# Shaping a minibinder against a PIN domain protein

The target is a PIN domain-containing protein from Actinomycetes: MSAYLLDTHVVLWLATDPERVPRALRDSLVGADALFVSAATGYEIAQKVRLGRLQHGGQVLARWTALLRSLLAEELPLSGEHMRTAGELDWEHRDPFDRMLVAQAQIDGLILVTADQRIRVFPEVTCADWA

The starting design is a helical minibinder of 81 residues: MKEEVKKIVERFKKFVMKEAEEEAEELNKKSRKDLKEEVKEILEELEKKAKKAKSLDEVDDILLNTFGKFHEIVDELKESQ

The predicted pose of the binder on its target:
């Protein structure tokens, strides 16, 4: 049984350019029991919009539910436990969104899908094979 | 990196062009012309910004923003016809 948690970039890539995700991994995702996207991803995009980093990202957010449905993915909420664990991780990586994803994957028993080497080398998270 | 970004941008341009063709099916003749012109402009801006990008993360932000702008254009054209 396999359940995956997709990071923000992977969601975009699967929707617009699947070739950026290796074929073997794409096949595994098609065969997965569940695909999830964290509530942290929506917050990350919304924050970039507010800060002027993504002037037109509001249109992505407006279509968020339909985008996830097209990927056969479900959005997962974050609990207080997820948030406290993210803050407590013994990890020098400071990005709060990456910390939230790792904590959620760990607590909920999910395989994290990311190309980010800073995440992939962290020993307390299970990441999908990328190469 | 420069070559990888070039390939990413070219595939994304093809993706937007395909999406534009699908959206055009719901548009009248004038709006189809306007969509074609607007898409050309945003894809040219995409290329310009991507050449200046300092990381793949920045490229992805540029792509996401272009995707959002495309849908804004489509929505405005549908509302005005």

The site on the target is largely helical. One stretch presents H9, L12, W13, A15, T16, D17, E19 and R20. Another runs from I45 and K48 through a loop (L54, Q55, H56) into a helix bearing Q59, V60 and R63. The binder meets them with its first and third helices.

All structures and binding effects here are computed, not measured. Each design makes one replacement in the parent sequence, the best so far, and only a predicted improvement is carried forward.

## 1. L to A at position 64

The binder's L64, in the third helix, rests against the target's L12, L54 and V60. How would replacing it with A change engagement?

Predicted engagement weakens greatly. Of those partners, alanine reaches only L54, probably leaving a gap in a hydrophobic patch that leucine fills.

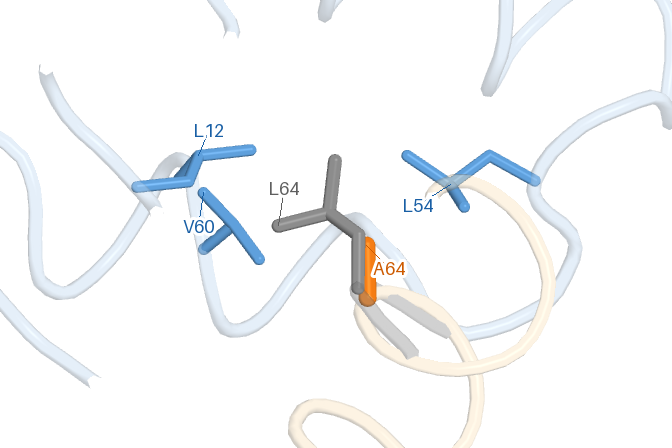
L to A at position 64 beside the target's L12, L54 and V60, with the old side chain gray, the new one orange and target residues blue. These views use one predicted model apiece and draw its polar contacts as dashes; the text follows the consensus of the predictions, so the two can differ.

## 2. S to G at position 31

The binder's S31, in the second helix, has no lasting contact with the target. Does G here strengthen binding?

No, predicted binding gets weaker. Glycine makes no lasting contact either, so the interface offers no explanation. Its flexibility may destabilize the helix.

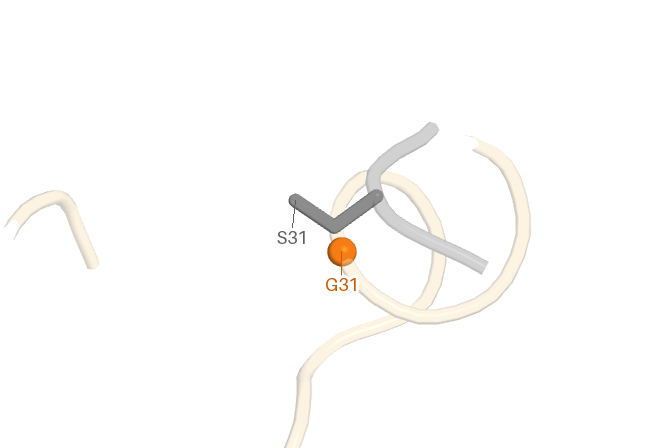
S to G at position 31, with no target residue near enough to draw.

## 3. H to F at position 71

The binder's H71, in the third helix, lies against the target's R63 and hydrogen bonds to it. What does F here mean for binding?

Predicted binding is enhanced, and this design becomes the parent sequence. Phenylalanine gives up the hydrogen bond but touches the target's Q59 and V60 as well as R63. Broader nonpolar contact apparently outweighs the lost bond.

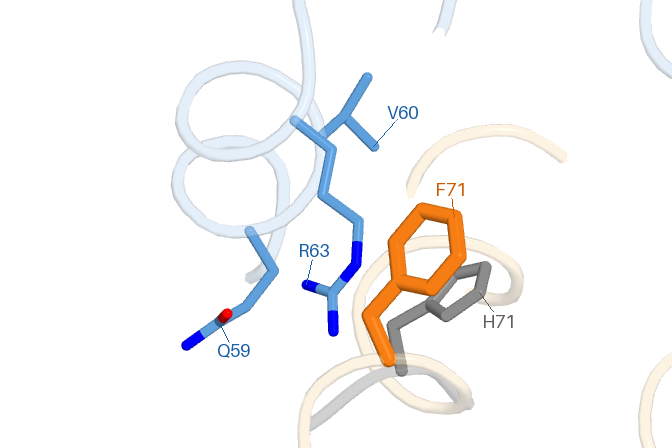
H to F at position 71 with the target's Q59, V60 and R63.

## 4. L to V at position 64

In the new parent sequence, L64 nestles among the target's I45, L54 and V60. How would V change engagement?

Modelled engagement falls sharply. Valine touches the target's L12 and L54 but misses I45 and V60. As with alanine, a shorter side chain seems unable to span the patch, even though it is hydrophobic.

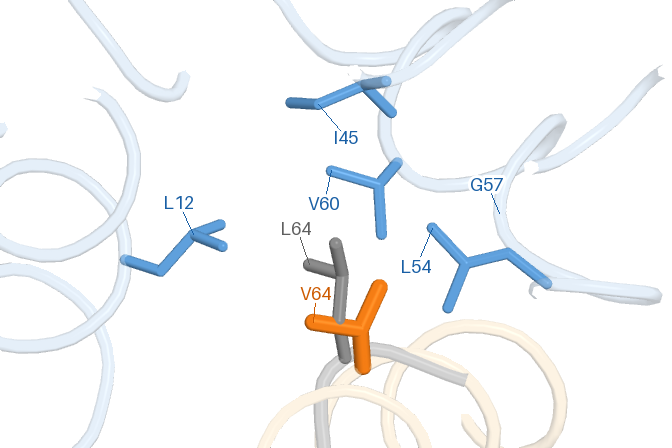
L to V at position 64 amid the target's L12, I45, L54, G57 and V60.

## 5. F to Q at position 15

The binder's F15, in the first helix, leans on the target's T16. Does Q strengthen binding?

No, predicted binding is far weaker. Glutamine only grazes the target's A15 and T16, and the binder's D57 and D60 lose some packing around the target's H9. A flexible polar chain is probably a poor substitute for the ring's broad surface.

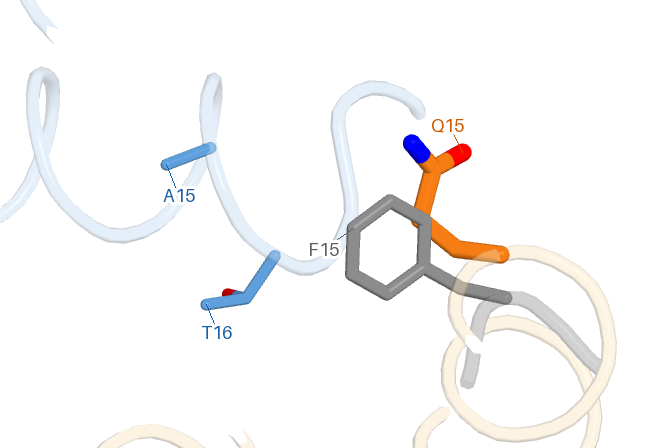
F to Q at position 15 near the target's A15 and T16.

## 6. D to E at position 75

The binder's D75, in the third helix, forms a salt bridge with the target's R63. What follows for binding if it becomes E?

Predicted binding is reduced. The salt bridge survives, but the binder's F71 loses contact with the target's V60. Accommodating the longer acid may shift this end of the helix.

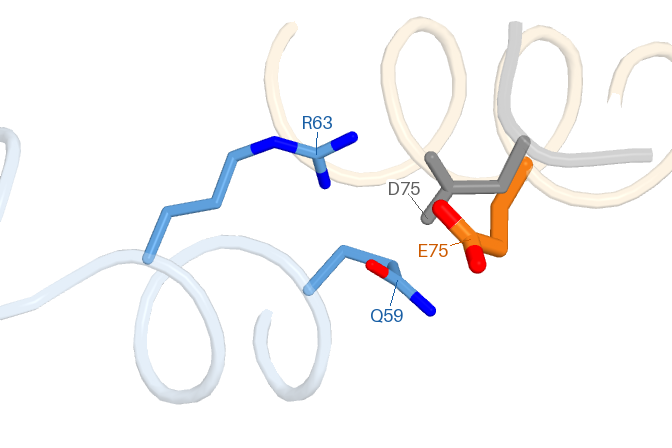
D to E at position 75 with the target's Q59 and R63.

## 7. F to W at position 12

The binder's F12, in the first helix, sits against the target's T16. How would W change engagement?

Computed engagement weakens greatly. Tryptophan keeps T16 and adds the target's L12, but contacts rearrange elsewhere, with the binder's D57, D60 and F71 each losing a partner. The larger ring may disturb how the helices sit.

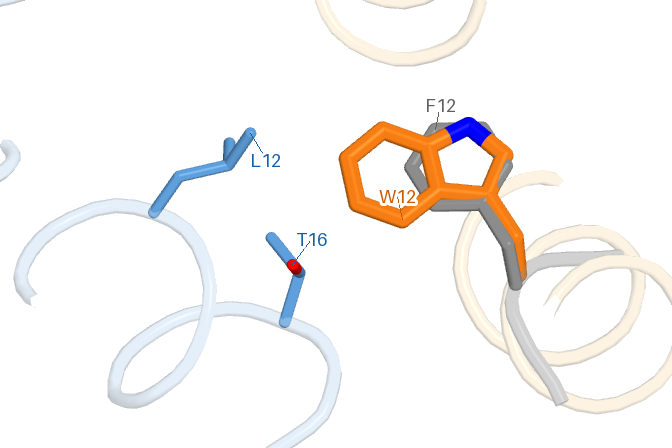
F to W at position 12 beside the target's L12 and T16.

## 8. F to S at position 71

The binder's F71 covers the target's Q59, V60 and R63. Does S strengthen binding?

No, predicted binding drops steeply. Serine reaches only R63, and the binder's N65 loses its hold on the target's H56. With phenylalanine ahead of histidine and far ahead of serine, this position appears to favor a large nonpolar face.

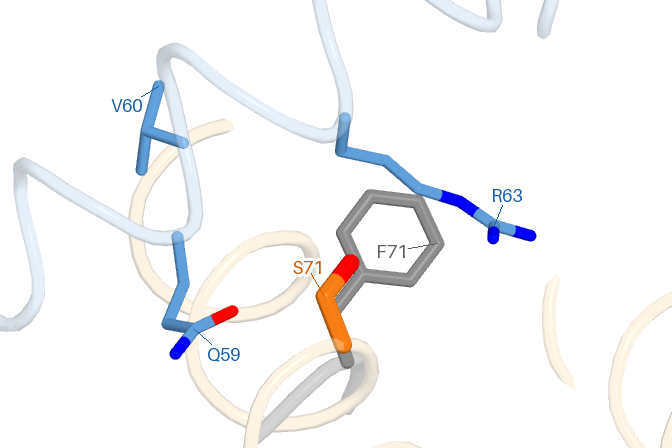
F to S at position 71 facing the target's Q59, V60 and R63.

## 9. D to Y at position 60

The binder's D60, in the third helix, hydrogen bonds to the target's H9 and W13, touches L12 and forms a salt bridge with R20. What is the consequence of Y for binding?

Predicted binding is greatly reduced. Tyrosine lies against L12 and W13 and hydrogen bonds to R20, but the original hydrogen bonds and salt bridge disappear. The binder's E4 now pairs with R20, which seems not to make up for a compact acid that ties these partners together.

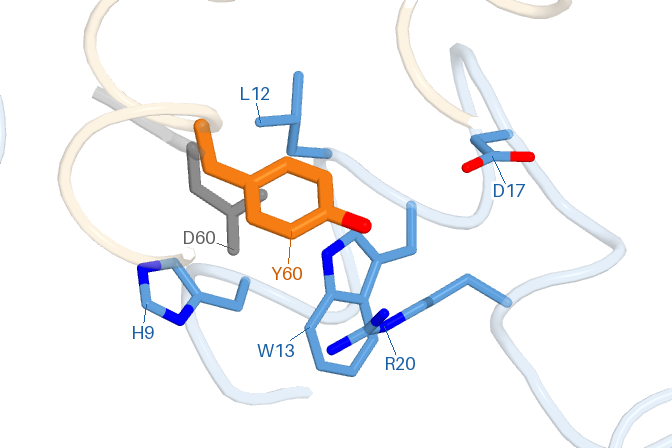
D to Y at position 60 among the target's H9, L12, W13, D17 and R20.

## 10. D to H at position 57

The binder's D57, in the third helix, touches and hydrogen bonds to the target's H9. How would H change engagement?

Predicted engagement weakens. Histidine keeps both interactions, but the binder's D60 loses its own hydrogen bond to H9 and its contact with the target's L12. The cost may lie in disturbing that neighbor.

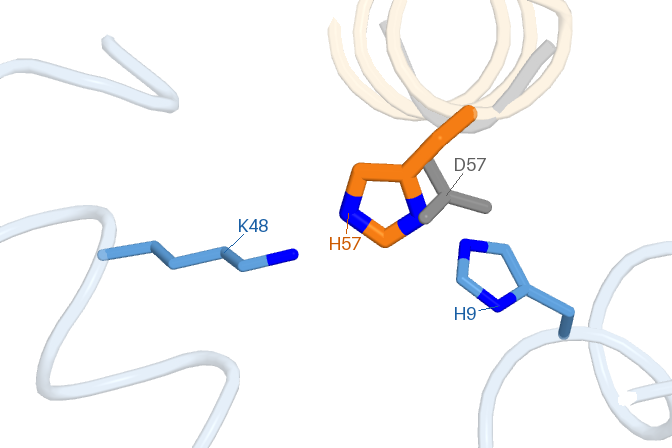
D to H at position 57 with the target's H9 and K48.

## 11. F to L at position 12

The parent sequence still has F12 against the target's T16. Does L strengthen binding?

No, modelled binding is much weaker. Leucine only brushes T16, suggesting that hydrophobic character is not enough without the ring's reach and shape.

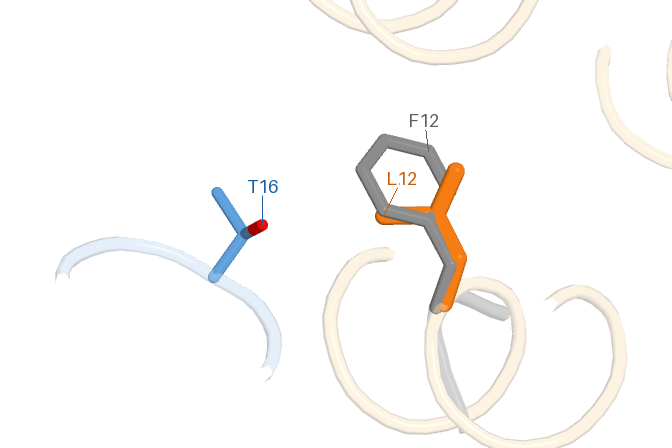
F to L at position 12 near the target's T16.

## 12. F to Q at position 12

What happens to binding if that same F12, resting on the target's T16, becomes Q?

Predicted binding is greatly reduced. Glutamine still touches T16, but the binder's D60 loses its hydrogen bond to the target's W13, and D57 slips from the target's H9. Larger, smaller and polar replacements all fare poorly, so phenylalanine's particular fit probably helps seat the binder.

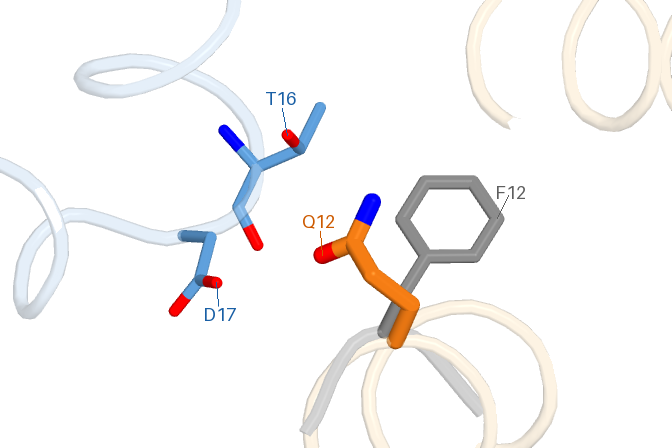
F to Q at position 12 beside the target's T16 and D17.

## 13. N to D at position 65

The binder's N65, in the third helix, touches the target's L54 and H56 and hydrogen bonds to the backbone of Q55 and H56. How would D change engagement?

Predicted engagement strengthens, making this design the parent sequence. Aspartate keeps those contacts and adds a hydrogen bond to the H56 side chain, while the binder's F15 gains the target's A15. A charged acceptor of nearly the same shape likely suits the loop's hydrogen bond donors.

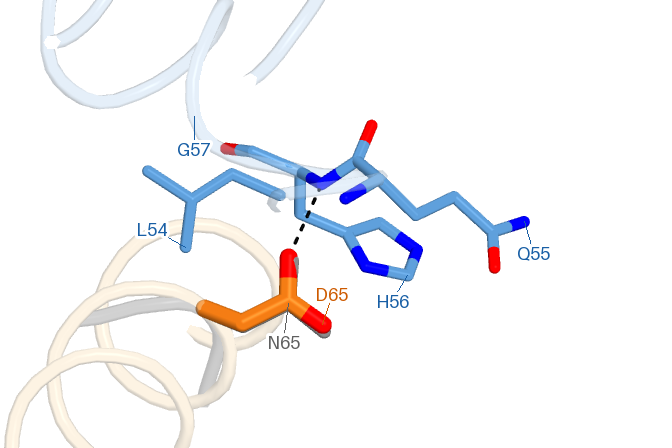
N to D at position 65 along the target's L54, Q55, H56 and G57.

## 14. K to E at position 48

The binder's own K48, in the second helix, makes no persistent contact with the target. Does E strengthen binding?

No, predicted binding stays about the same. Glutamate also stays clear of the target, which probably explains why reversing the charge matters little.

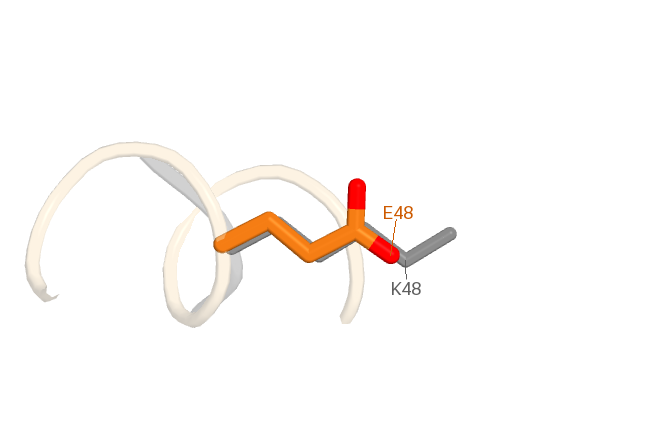
K to E at binder position 48, with no target residue within drawing range.

## 15. D to E at position 61

The binder's D61, in the third helix, touches the target's K48 and L54 and forms a salt bridge with that lysine. What does E mean for binding?

Predicted binding is essentially unaltered, so D stays. Glutamate bridges to the target's K48 and R53 but loses the close packing, and the gain and loss may cancel.

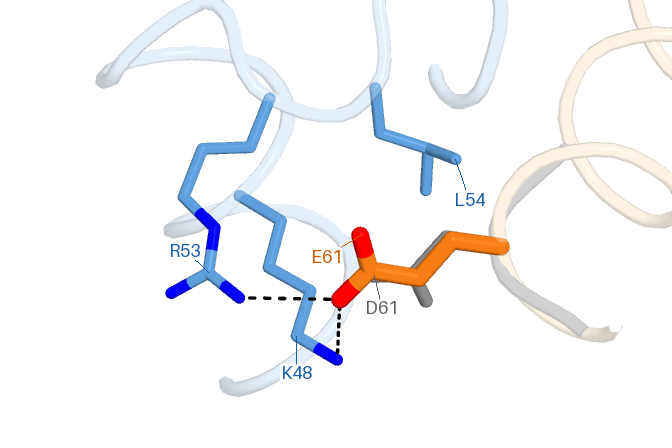
D to E at position 61 with the target's K48, R53 and L54.

## 16. E to K at position 72

The binder's E72, in the third helix, lies against the target's Q59. How would K change engagement?

Computed engagement hardly changes, so E stays. Lysine lies against Q59 too, suggesting that this contact depends little on charge.

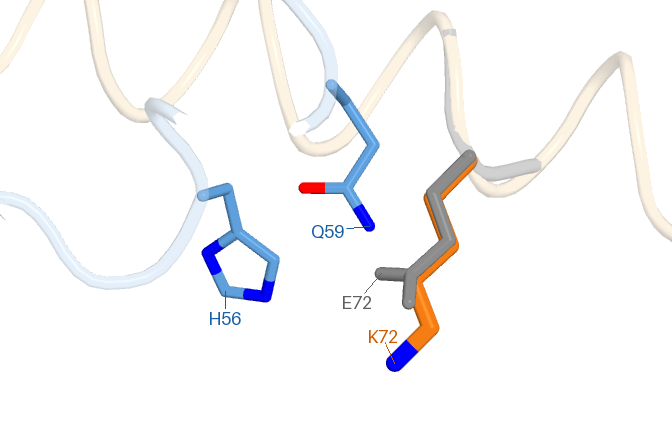
E to K at position 72 near the target's H56 and Q59.

## What this target wants from a binder

The best design is design 13, which carries H to F at position 71 and N to D at position 65 and is predicted to bind better than the start: MKEEVKKIVERFKKFVMKEAEEEAEELNKKSRKDLKEEVKEILEELEKKAKKAKSLDEVDDILLDTFGKFFEIVDELKESQ

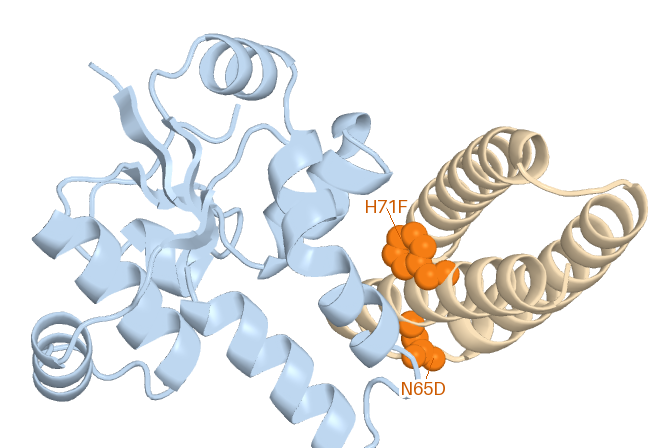
The final complex, with the target pale blue, the binder pale orange and side chains that differ from the start as orange spheres.

The predictions favor well-fitted nonpolar side chains on the binder: leucine at 64 for the target's I45, L54 and V60, phenylalanines at 12 and 15 over T16, and phenylalanine at 71 across Q59, V60 and R63.

Around these they favor short acids: aspartate at 60 for the target's H9, W13 and R20, at 57 for H9, at 65 for the loop around H56, and at 75 for R63. Either acid serves at 61, and binder positions 48 and 72 tolerate charge reversal.

They argue against shrinking 64 or 71, replacing the rings at 12 and 15, enlarging the aspartates at 57, 60 and 75, and putting glycine at 31. A replacement that keeps or adds contacts can still be predicted to bind worse, so check what happens to its neighbors too.